Nanobody variants against very short patch repair endonuclease

The target is very short patch repair endonuclease from Actinomycetota, or possibly one domain of it: MRRNRCRDTAAELAVRRELHRRGYRFLVDATPAGTNRRRRADVVLRGPRIALFVDGCFWHSCPEHLHLPRANADWWRAKLASVVARDRDTDRHLLEHGWWPTRAWEHEDPADVVDDVAVAVRLRRILAALA

The starting binder is a nanobody (VHH) of 122 residues: QVQLQESGGGLVQPGGSLRLSCAASGFTIYEYSMSWVRQAPGEGREWVSSINPMRNRRYYADSVKGRFTIARDNVKNTLYLLMDSLKSDDTAVYYCAKGKGEYGGRGDIDYWGQGTQVTVSS

Modelled complex:
């Protein structure tokens, strides 16, 4: 269980390497500017105001990999549901303050994850040009 | 109560670009699978692209891969299809579609918009 490890997982490092390879500048384990200091994102891209989360499959209820522990299953179900609710609350908070959340599972290919970031950057450029 | 209203279609020359929009109401688009589907005259419906709930994972038909981009603005509750390098074969009515799935997956489509016409004149 990874409850006490909050950063620098292998999945986070792989995504950061791909971001760097494609020339992005970003902050690690940072609070998006103007938001609640407790709502840290794994990666923050300040220019496009994108907050990226690399979610562990167990704690964030990945549909492909979640297997509830047999002992205390109801307690675990409720506990994991509270994490999902907090994720949604964090996403709403970020959106309310002009940030775009982007979430990826730890099992995803880093190239695909950064492709999603690139789309978000492109969309923000297009929408800003219309303003 | 669920409504999907497409816009942004029109006439464009080959090689041109269009941005389709789908304004959604009655639900929060980032919590559901959302898709674009098109229908050319005299043909059946052809799936174009989908985006996963909450995770922004995107999928494309081979015929549009590399040219089209699905995206959503969760603040404006609006789905987009950014179309580049348009070809005459892209001429169709484009529909926005809402999936049934909430969290973590794709689902069957349960709501459709009215469609917007895209015409690529050769």
């Amino acid at each position: 269980m990874r409850r006490n490890r909050c950063r620098d997982t292998a999945a986070e490092l792989a995504v950061r390497r791909e971001l760097h390879r494609r020339g992005y500048r970003f902050l690690v384990d940072a609070t998006p500017a103007g938001t609640n200091r407790r709502r840290r994102a794994d990666v923050v891209l300040r220019g496009p105001r994108i907050a990226l989360f690399v979610d562990g499959c167990f704690w964030h209820s990945c549909p492909e990999h979640l297997h509830l522990p047999r002992a205390n299953a109801d307690w675990w179900r409720a506990k994991l549901a509270s994490v999902v609710a907090r994720d949604r609350d964090t996403d709403r908070h970020l959106l309310e303050h002009g940030w775009w959340p982007t979430r990826a599972w730890e099992h995803e290919d880093p190239a695909d994850v950064v492709d999603d970031v690139a789309v978000a950057v492109r969309l923000r450029r297009i929408l800003a040009a219309l303003a | 109560q669920v409504q999907l209203q497409e816009s942004g279609g029109g006439l464009v020359q080959p090689g041109g670009s269009l941005r389709l929009s789908c304004a959604a109401s009655g639900f929060t688009i980032y919590e559901y699978s959302m898709s674009w589907v098109r229908q050319a005259p005299g043909e059946g419906r052809e799936w174009v692209s989908s985006i996963n709930p909450m995770r922004n994972r995107r999928y494309y038909a081979d015929s549009v891969k590399g040219r089209f981009t699905i995206a959503r603005d969760n603040v404006k509750n609006t789905l987009y299809l950014l179309m580049d390098s348009l070809k005459s074969d892209d001429t169709a009515v484009y529909y926005c579609a809402k999936g049934k799935g909430e969290y973590g997956g794709r689902g069957d489509i349960d709501y459709w918009g009215q469609g917007t016409q895209v015409t690529v004149s050769s």

The site spans a target helix carrying Arg88, Asp91, Arg92 and Leu95, a strand from Trp100 to Trp105, and a loop bearing Glu108. Another target helix follows, acidic at Asp112 and Asp116 and hydrophobic at Val119, Leu123 and Leu127. The starting nanobody meets this surface mainly with CDR2 and nearby framework residues. Numbering is sequential along each chain and follows no antibody scheme.

All structures and outcomes here come from computation, with no measured affinities behind them. Each mutant is compared with the parent sequence, meaning the best design up to that point.

1. Arg58His, in CDR2, leaves predicted binding about the same. The arginine lies against target Asp116 and Val119 and forms a salt bridge with the aspartate. Histidine touches the same residues and offers Asp116 a hydrogen bond instead, which suggests that a full positive charge is dispensable here. The parent sequence stays as it is.

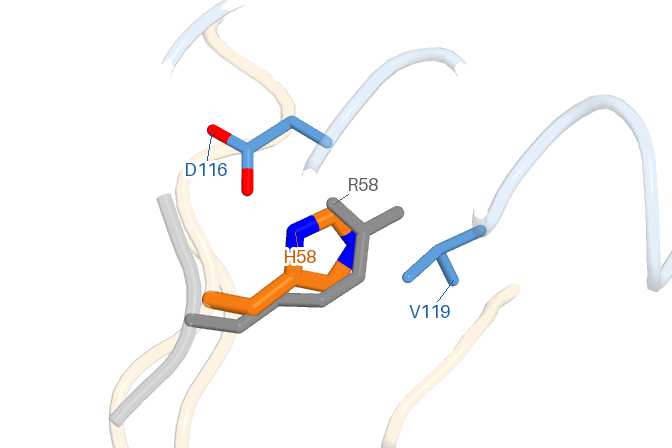
Arg58His is shown with the old side chain in gray, the new one in orange, and target Asp116 and Val119 in blue. In every panel, a dashed line is a polar contact in that particular model; the text follows the consensus of the predictions, so the two can differ.

2. Tyr30Ile, in CDR1, is disfavored by the calculation. The tyrosine only grazes target Asp91, and the mutant cannot be placed on the target reliably. So light a contact does little to explain the loss, although a shorter, branched side chain may be a poor substitute for the ring and its hydroxyl. The binder keeps Tyr30.

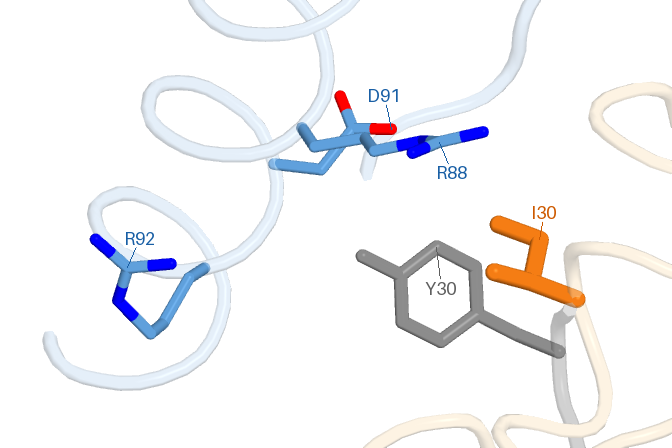
Tyr30Ile is shown with target Arg88, Asp91 and Arg92.

3. Arg57Asn, in CDR2, is neither favored nor disfavored by the calculation. Arginine forms salt bridges with target Glu108 and Asp116, and rests against Asp112 while hydrogen bonding to its backbone. Asparagine retains only a hydrogen bond to Glu108, while binder Met54 gains contact with target Asp87, perhaps making up some of the difference. The replacement is not carried forward.

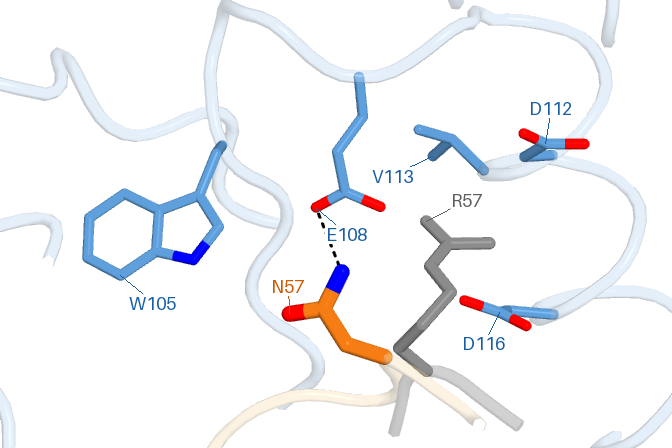
Arg57Asn is shown with target Trp105, Glu108, Asp112, Val113 and Asp116.

4. With Arg58Lys, the nanobody is expected to be a weaker binder. Lysine preserves the charge that arginine presents to target Asp116, but there is no trustworthy model of its contacts. Since histidine is tolerated, positive charge alone seems not to be what this position needs, and the fit against target Val119 may matter more. The parent sequence stands.

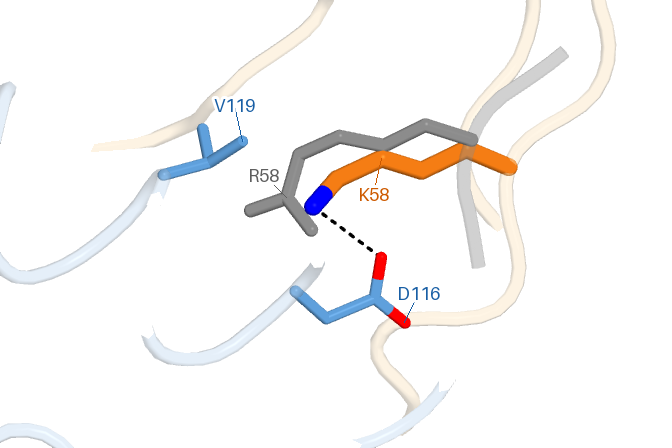
Arg58Lys is shown with target Asp116 and Val119.

5. Tyr103Thr, in CDR3, makes little difference to the prediction. The tyrosine brushes target Val84, Arg88 and Trp105, whereas threonine has no lasting contact with the target. The ring appears to sit at the edge of the interface, where losing it costs little. This mutant is set aside.

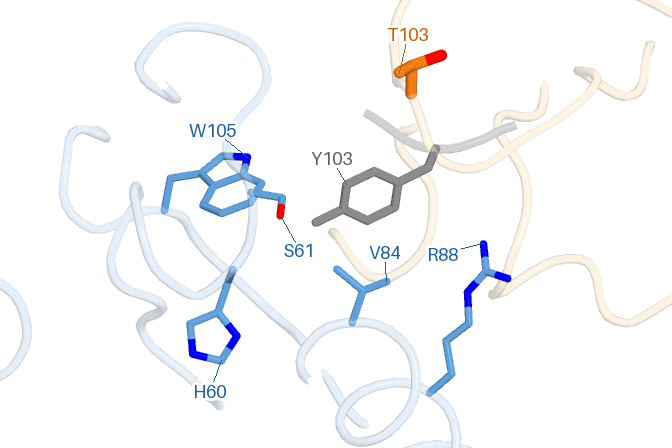
Tyr103Thr is shown with target His60, Ser61, Val84, Arg88 and Trp105.

6. Met54Arg/Arg58Ser, both in CDR2, is favored by the calculation and becomes the parent sequence. Like the methionine, binder Arg54 lies against target Arg88, now bringing like charges together, but it also makes a backbone-to-backbone hydrogen bond with Arg103 in the target strand. Binder Ser58 gives up the salt bridge to target Asp116 and the contact with Val119, and only skims the aspartate. Elsewhere, binder Asn74 meets target Trp100 and binder Tyr103 meets target Pro63. The backbone pairing may outweigh the repulsion, but neither replacement is tested alone, so neither can take the credit.

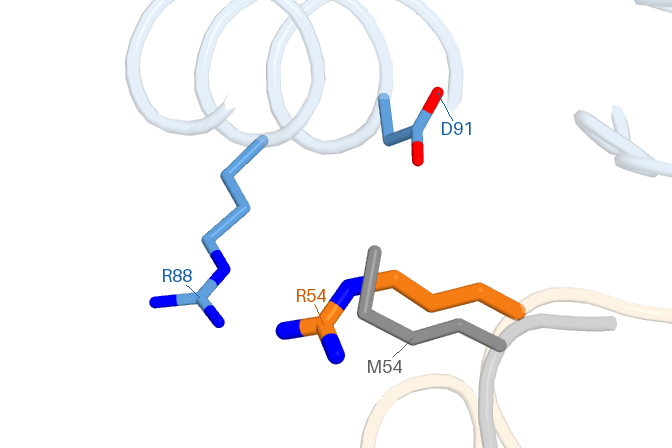
Met54Arg is shown with target Arg88 and Asp91.

7. Arg55Ser, in CDR2, is expected to bind about as well as the new parent sequence. Arginine rests on target Arg103 and Trp105 and forms a salt bridge with Glu108, while serine makes only glancing contact with target Thr102, Arg103 and Asp116. Neighbors may compensate: binder Arg54 settles against target Arg103 and binder Asn56 against target Val119, although binder Asn74 leaves target Leu95. The binder retains Arg55.

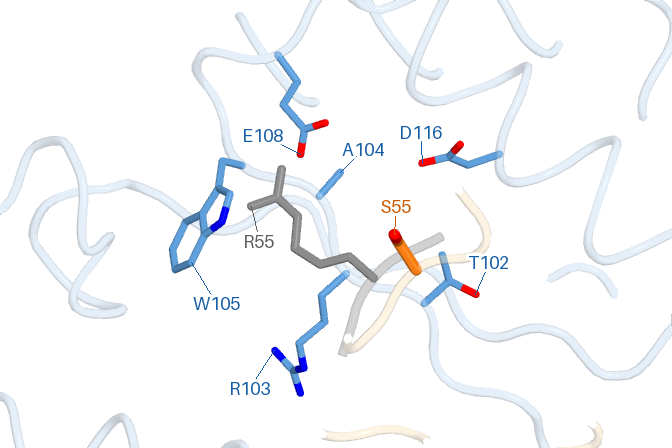
Arg55Ser is shown with target Thr102, Arg103, Ala104, Trp105, Glu108 and Asp116.

8. Ser58Ala comes out level in the calculation. Serine hardly reaches target Asp116 and alanine makes no consistent contact, so the hydroxyl seems to contribute little. Serine stays in the parent sequence.

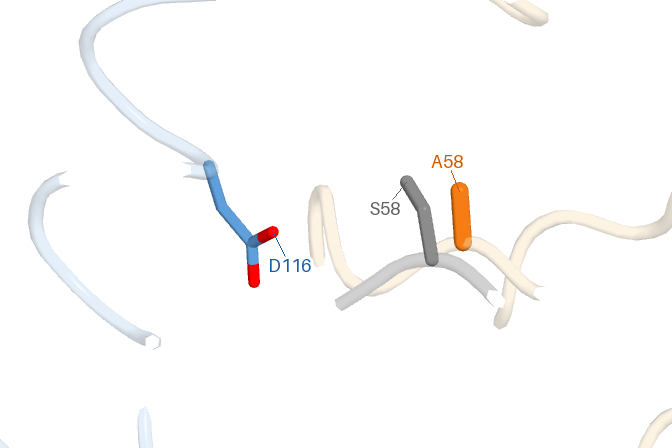
Ser58Ala is shown with target Asp116.

9. Tyr30Asn is strongly disfavored by the calculation. In this parent sequence the tyrosine hydrogen bonds to target Asp91 and nestles against Asp91, Leu95 and Pro101. The mutant yields no dependable complex. Asparagine can form hydrogen bonds but probably lacks the reach and broad surface of the ring. Taken with the isoleucine result, this suggests that neither a small polar group nor hydrophobic bulk alone is enough, and the tyrosine is kept.

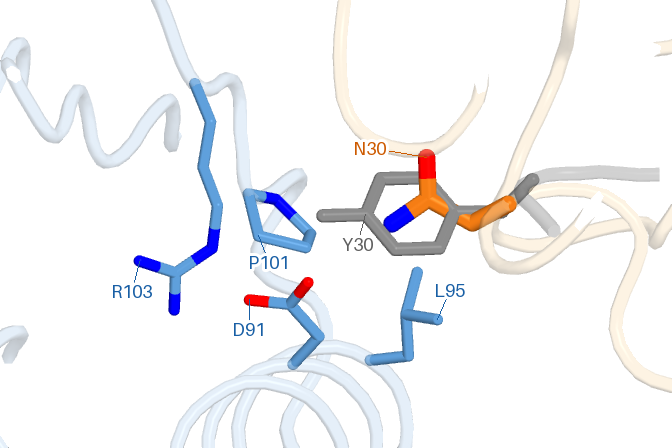
Tyr30Asn is shown with target Asp91, Leu95, Pro101 and Arg103.

10. Asn56Asp, in CDR2, is expected to give a stronger binder and is carried forward. Asparagine hydrogen bonds to target Thr102 and touches Asp116, whereas aspartate sits farther along the target helix, against Ala120 and Leu123. Binder Arg57 gains packing against target Asp116. On the other side of the balance, binder Glu31 loses its salt bridge to target Arg92, and binder Asp73 and Val75 part from target Trp100 and Gly98, respectively. Repulsion from target Asp116 might nudge the loop into a better position, but a carboxylate beside hydrophobic residues is no obvious gain, and the contacts do not fully explain the result.

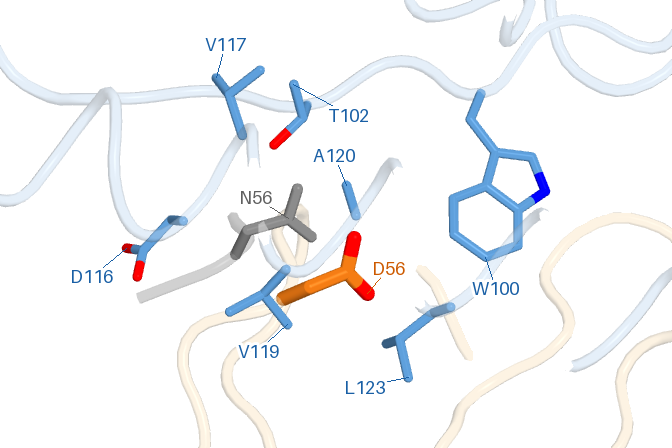
Asn56Asp is shown with target residues including Thr102, Asp116, Val119, Ala120 and Leu123.

11. Arg55Trp is expected to make a much weaker binder. The arginine now hydrogen bonds to the backbone of target Arg103 and forms salt bridges with target Glu108 and Asp116. No convincing arrangement emerges for tryptophan. Because serine is tolerated in an earlier parent sequence, lost charge may not be the whole story, and the large, rigid ring may simply not fit. The replacement is dropped.

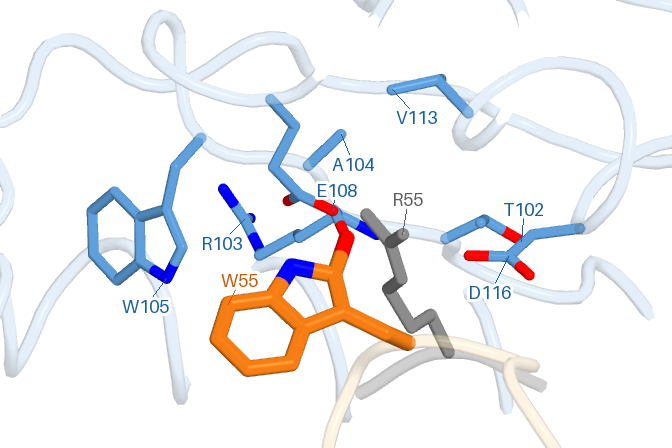
Arg55Trp is shown with target residues including Arg103, Trp105, Glu108 and Asp116.

12. Ser58Leu is favored by the calculation and joins the parent sequence. Serine has no stable partner here, while leucine reaches target Val119. Binder Glu31 also regains its salt bridge with target Arg92, binder Arg55 leans on target Asp116, and framework Tyr80 meets target Leu130. Since alanine brings no gain, the likely advantage is a nonpolar side chain long enough to reach the hydrophobic face of the helix.

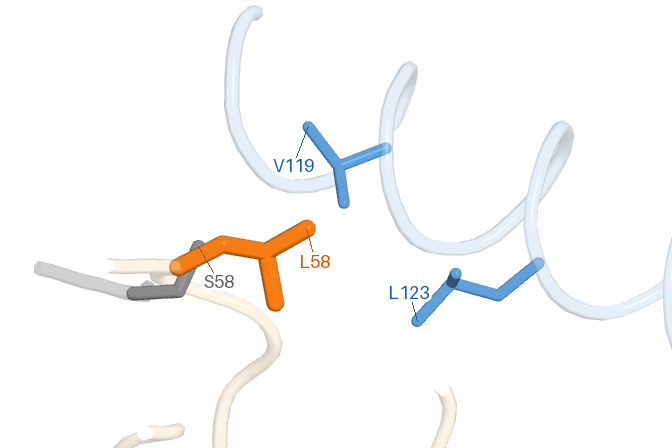
Ser58Leu is shown with target Val119 and Leu123.

13. Arg57Asn, made on the current parent sequence, is disfavored by the calculation. Arginine's packing and salt bridge with target Asp116 shrink to a hydrogen bond. New contacts from binder Arg55 to target Arg103 and from binder Leu58 to target Leu123 apparently fail to cover the loss. The same replacement is neutral in the starting design, so the value of this charge seems to depend on the surrounding loop. The arginine remains.

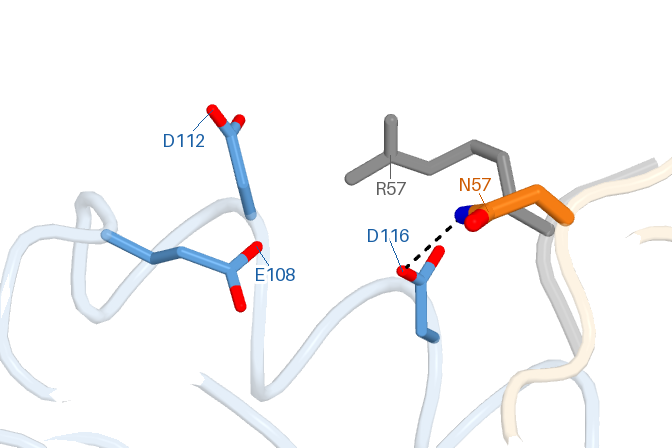
Arg57Asn is shown with target Glu108, Asp112 and Asp116.

14. Tyr103Gly leaves the prediction essentially unchanged. The ring's contact with target Pro63 disappears, and binder Arg54 gains contact with target Arg88. As with threonine, the result suggests that this CDR3 side chain carries little of the interface. The parent sequence is unchanged.

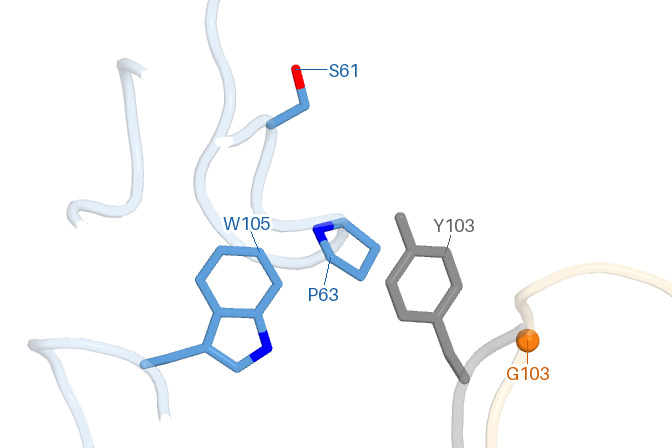
Tyr103Gly is shown with target Ser61, Pro63 and Trp105.

15. With Pro53Gly, in CDR2, the nanobody is expected to be a far weaker binder. Neither residue holds a contact with the target, so the effect looks indirect. Binder Tyr30 gains a hydrogen bond to the backbone of target Pro101, but binder Arg57 and Tyr103 lose their packing against target Asp116 and Pro63, and binder Glu102 loses its salt bridge to target Arg88. Proline restricts the backbone and glycine frees it, so the proline probably holds CDR2 in shape. It is retained.

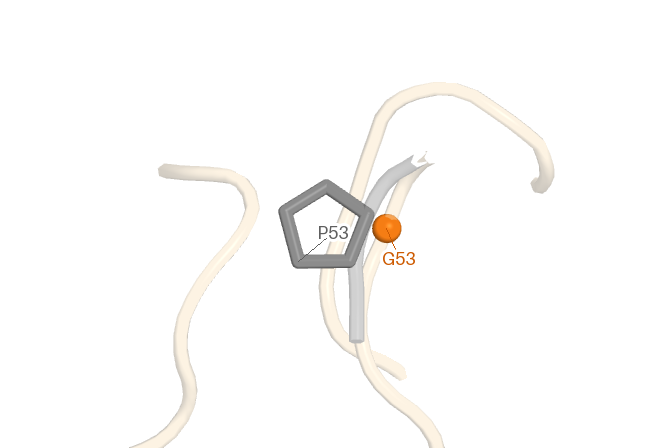
Pro53Gly is shown with no target residue near enough to be drawn.

The best design overall is mutant 12, which differs from the start by Met54Arg/Asn56Asp/Arg58Leu. It is expected to be a far stronger binder than the starting nanobody, though confidence in its modelled interface is moderate.

Its sequence is: QVQLQESGGGLVQPGGSLRLSCAASGFTIYEYSMSWVRQAPGEGREWVSSINPRRDRLYYADSVKGRFTIARDNVKNTLYLLMDSLKSDDTAVYYCAKGKGEYGGRGDIDYWGQGTQVTVSS

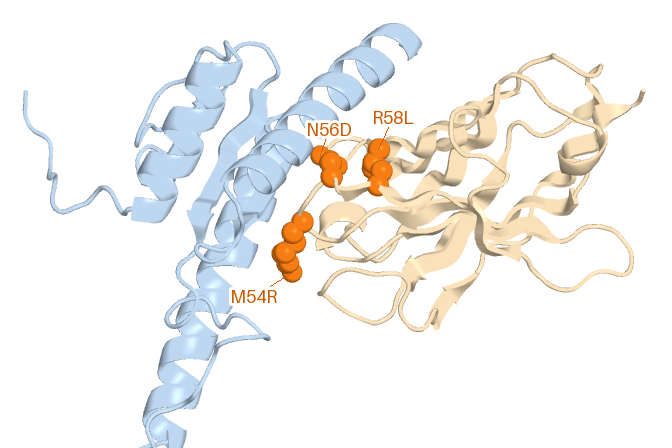
The whole final complex is shown with the target in pale blue, the binder in pale orange, and side chains that differ from the start as orange spheres.

Against this target, the predictions favor a CDR2 that follows the chemistry of the helix beneath it. Binder Arg55 and Arg57 serve the acidic patch at target Glu108 and Asp116, although serine is tolerated at binder position 55 in an earlier parent sequence. Toward the hydrophobic end, leucine is preferred at binder position 58, against target Val119, and aspartate is preferred to asparagine at 56, for less clear reasons. Binder Arg54 pairs its backbone with the target strand, but the value of its side chain is never isolated.

Outside CDR2, the predictions favor tyrosine at binder position 30, against target Asp91, Leu95 and Pro101. In the final model, binder Glu31 and Glu102 pair with target Arg92 and Arg88, and framework Tyr80 covers target Leu127 and Leu130, though these binder positions are never varied. Binder position 103 tolerates much smaller residues. The binder replacements to avoid, by these calculations, are glycine at 53, tryptophan at 55, isoleucine or asparagine at 30, lysine at 58, and asparagine at 57 in the final loop.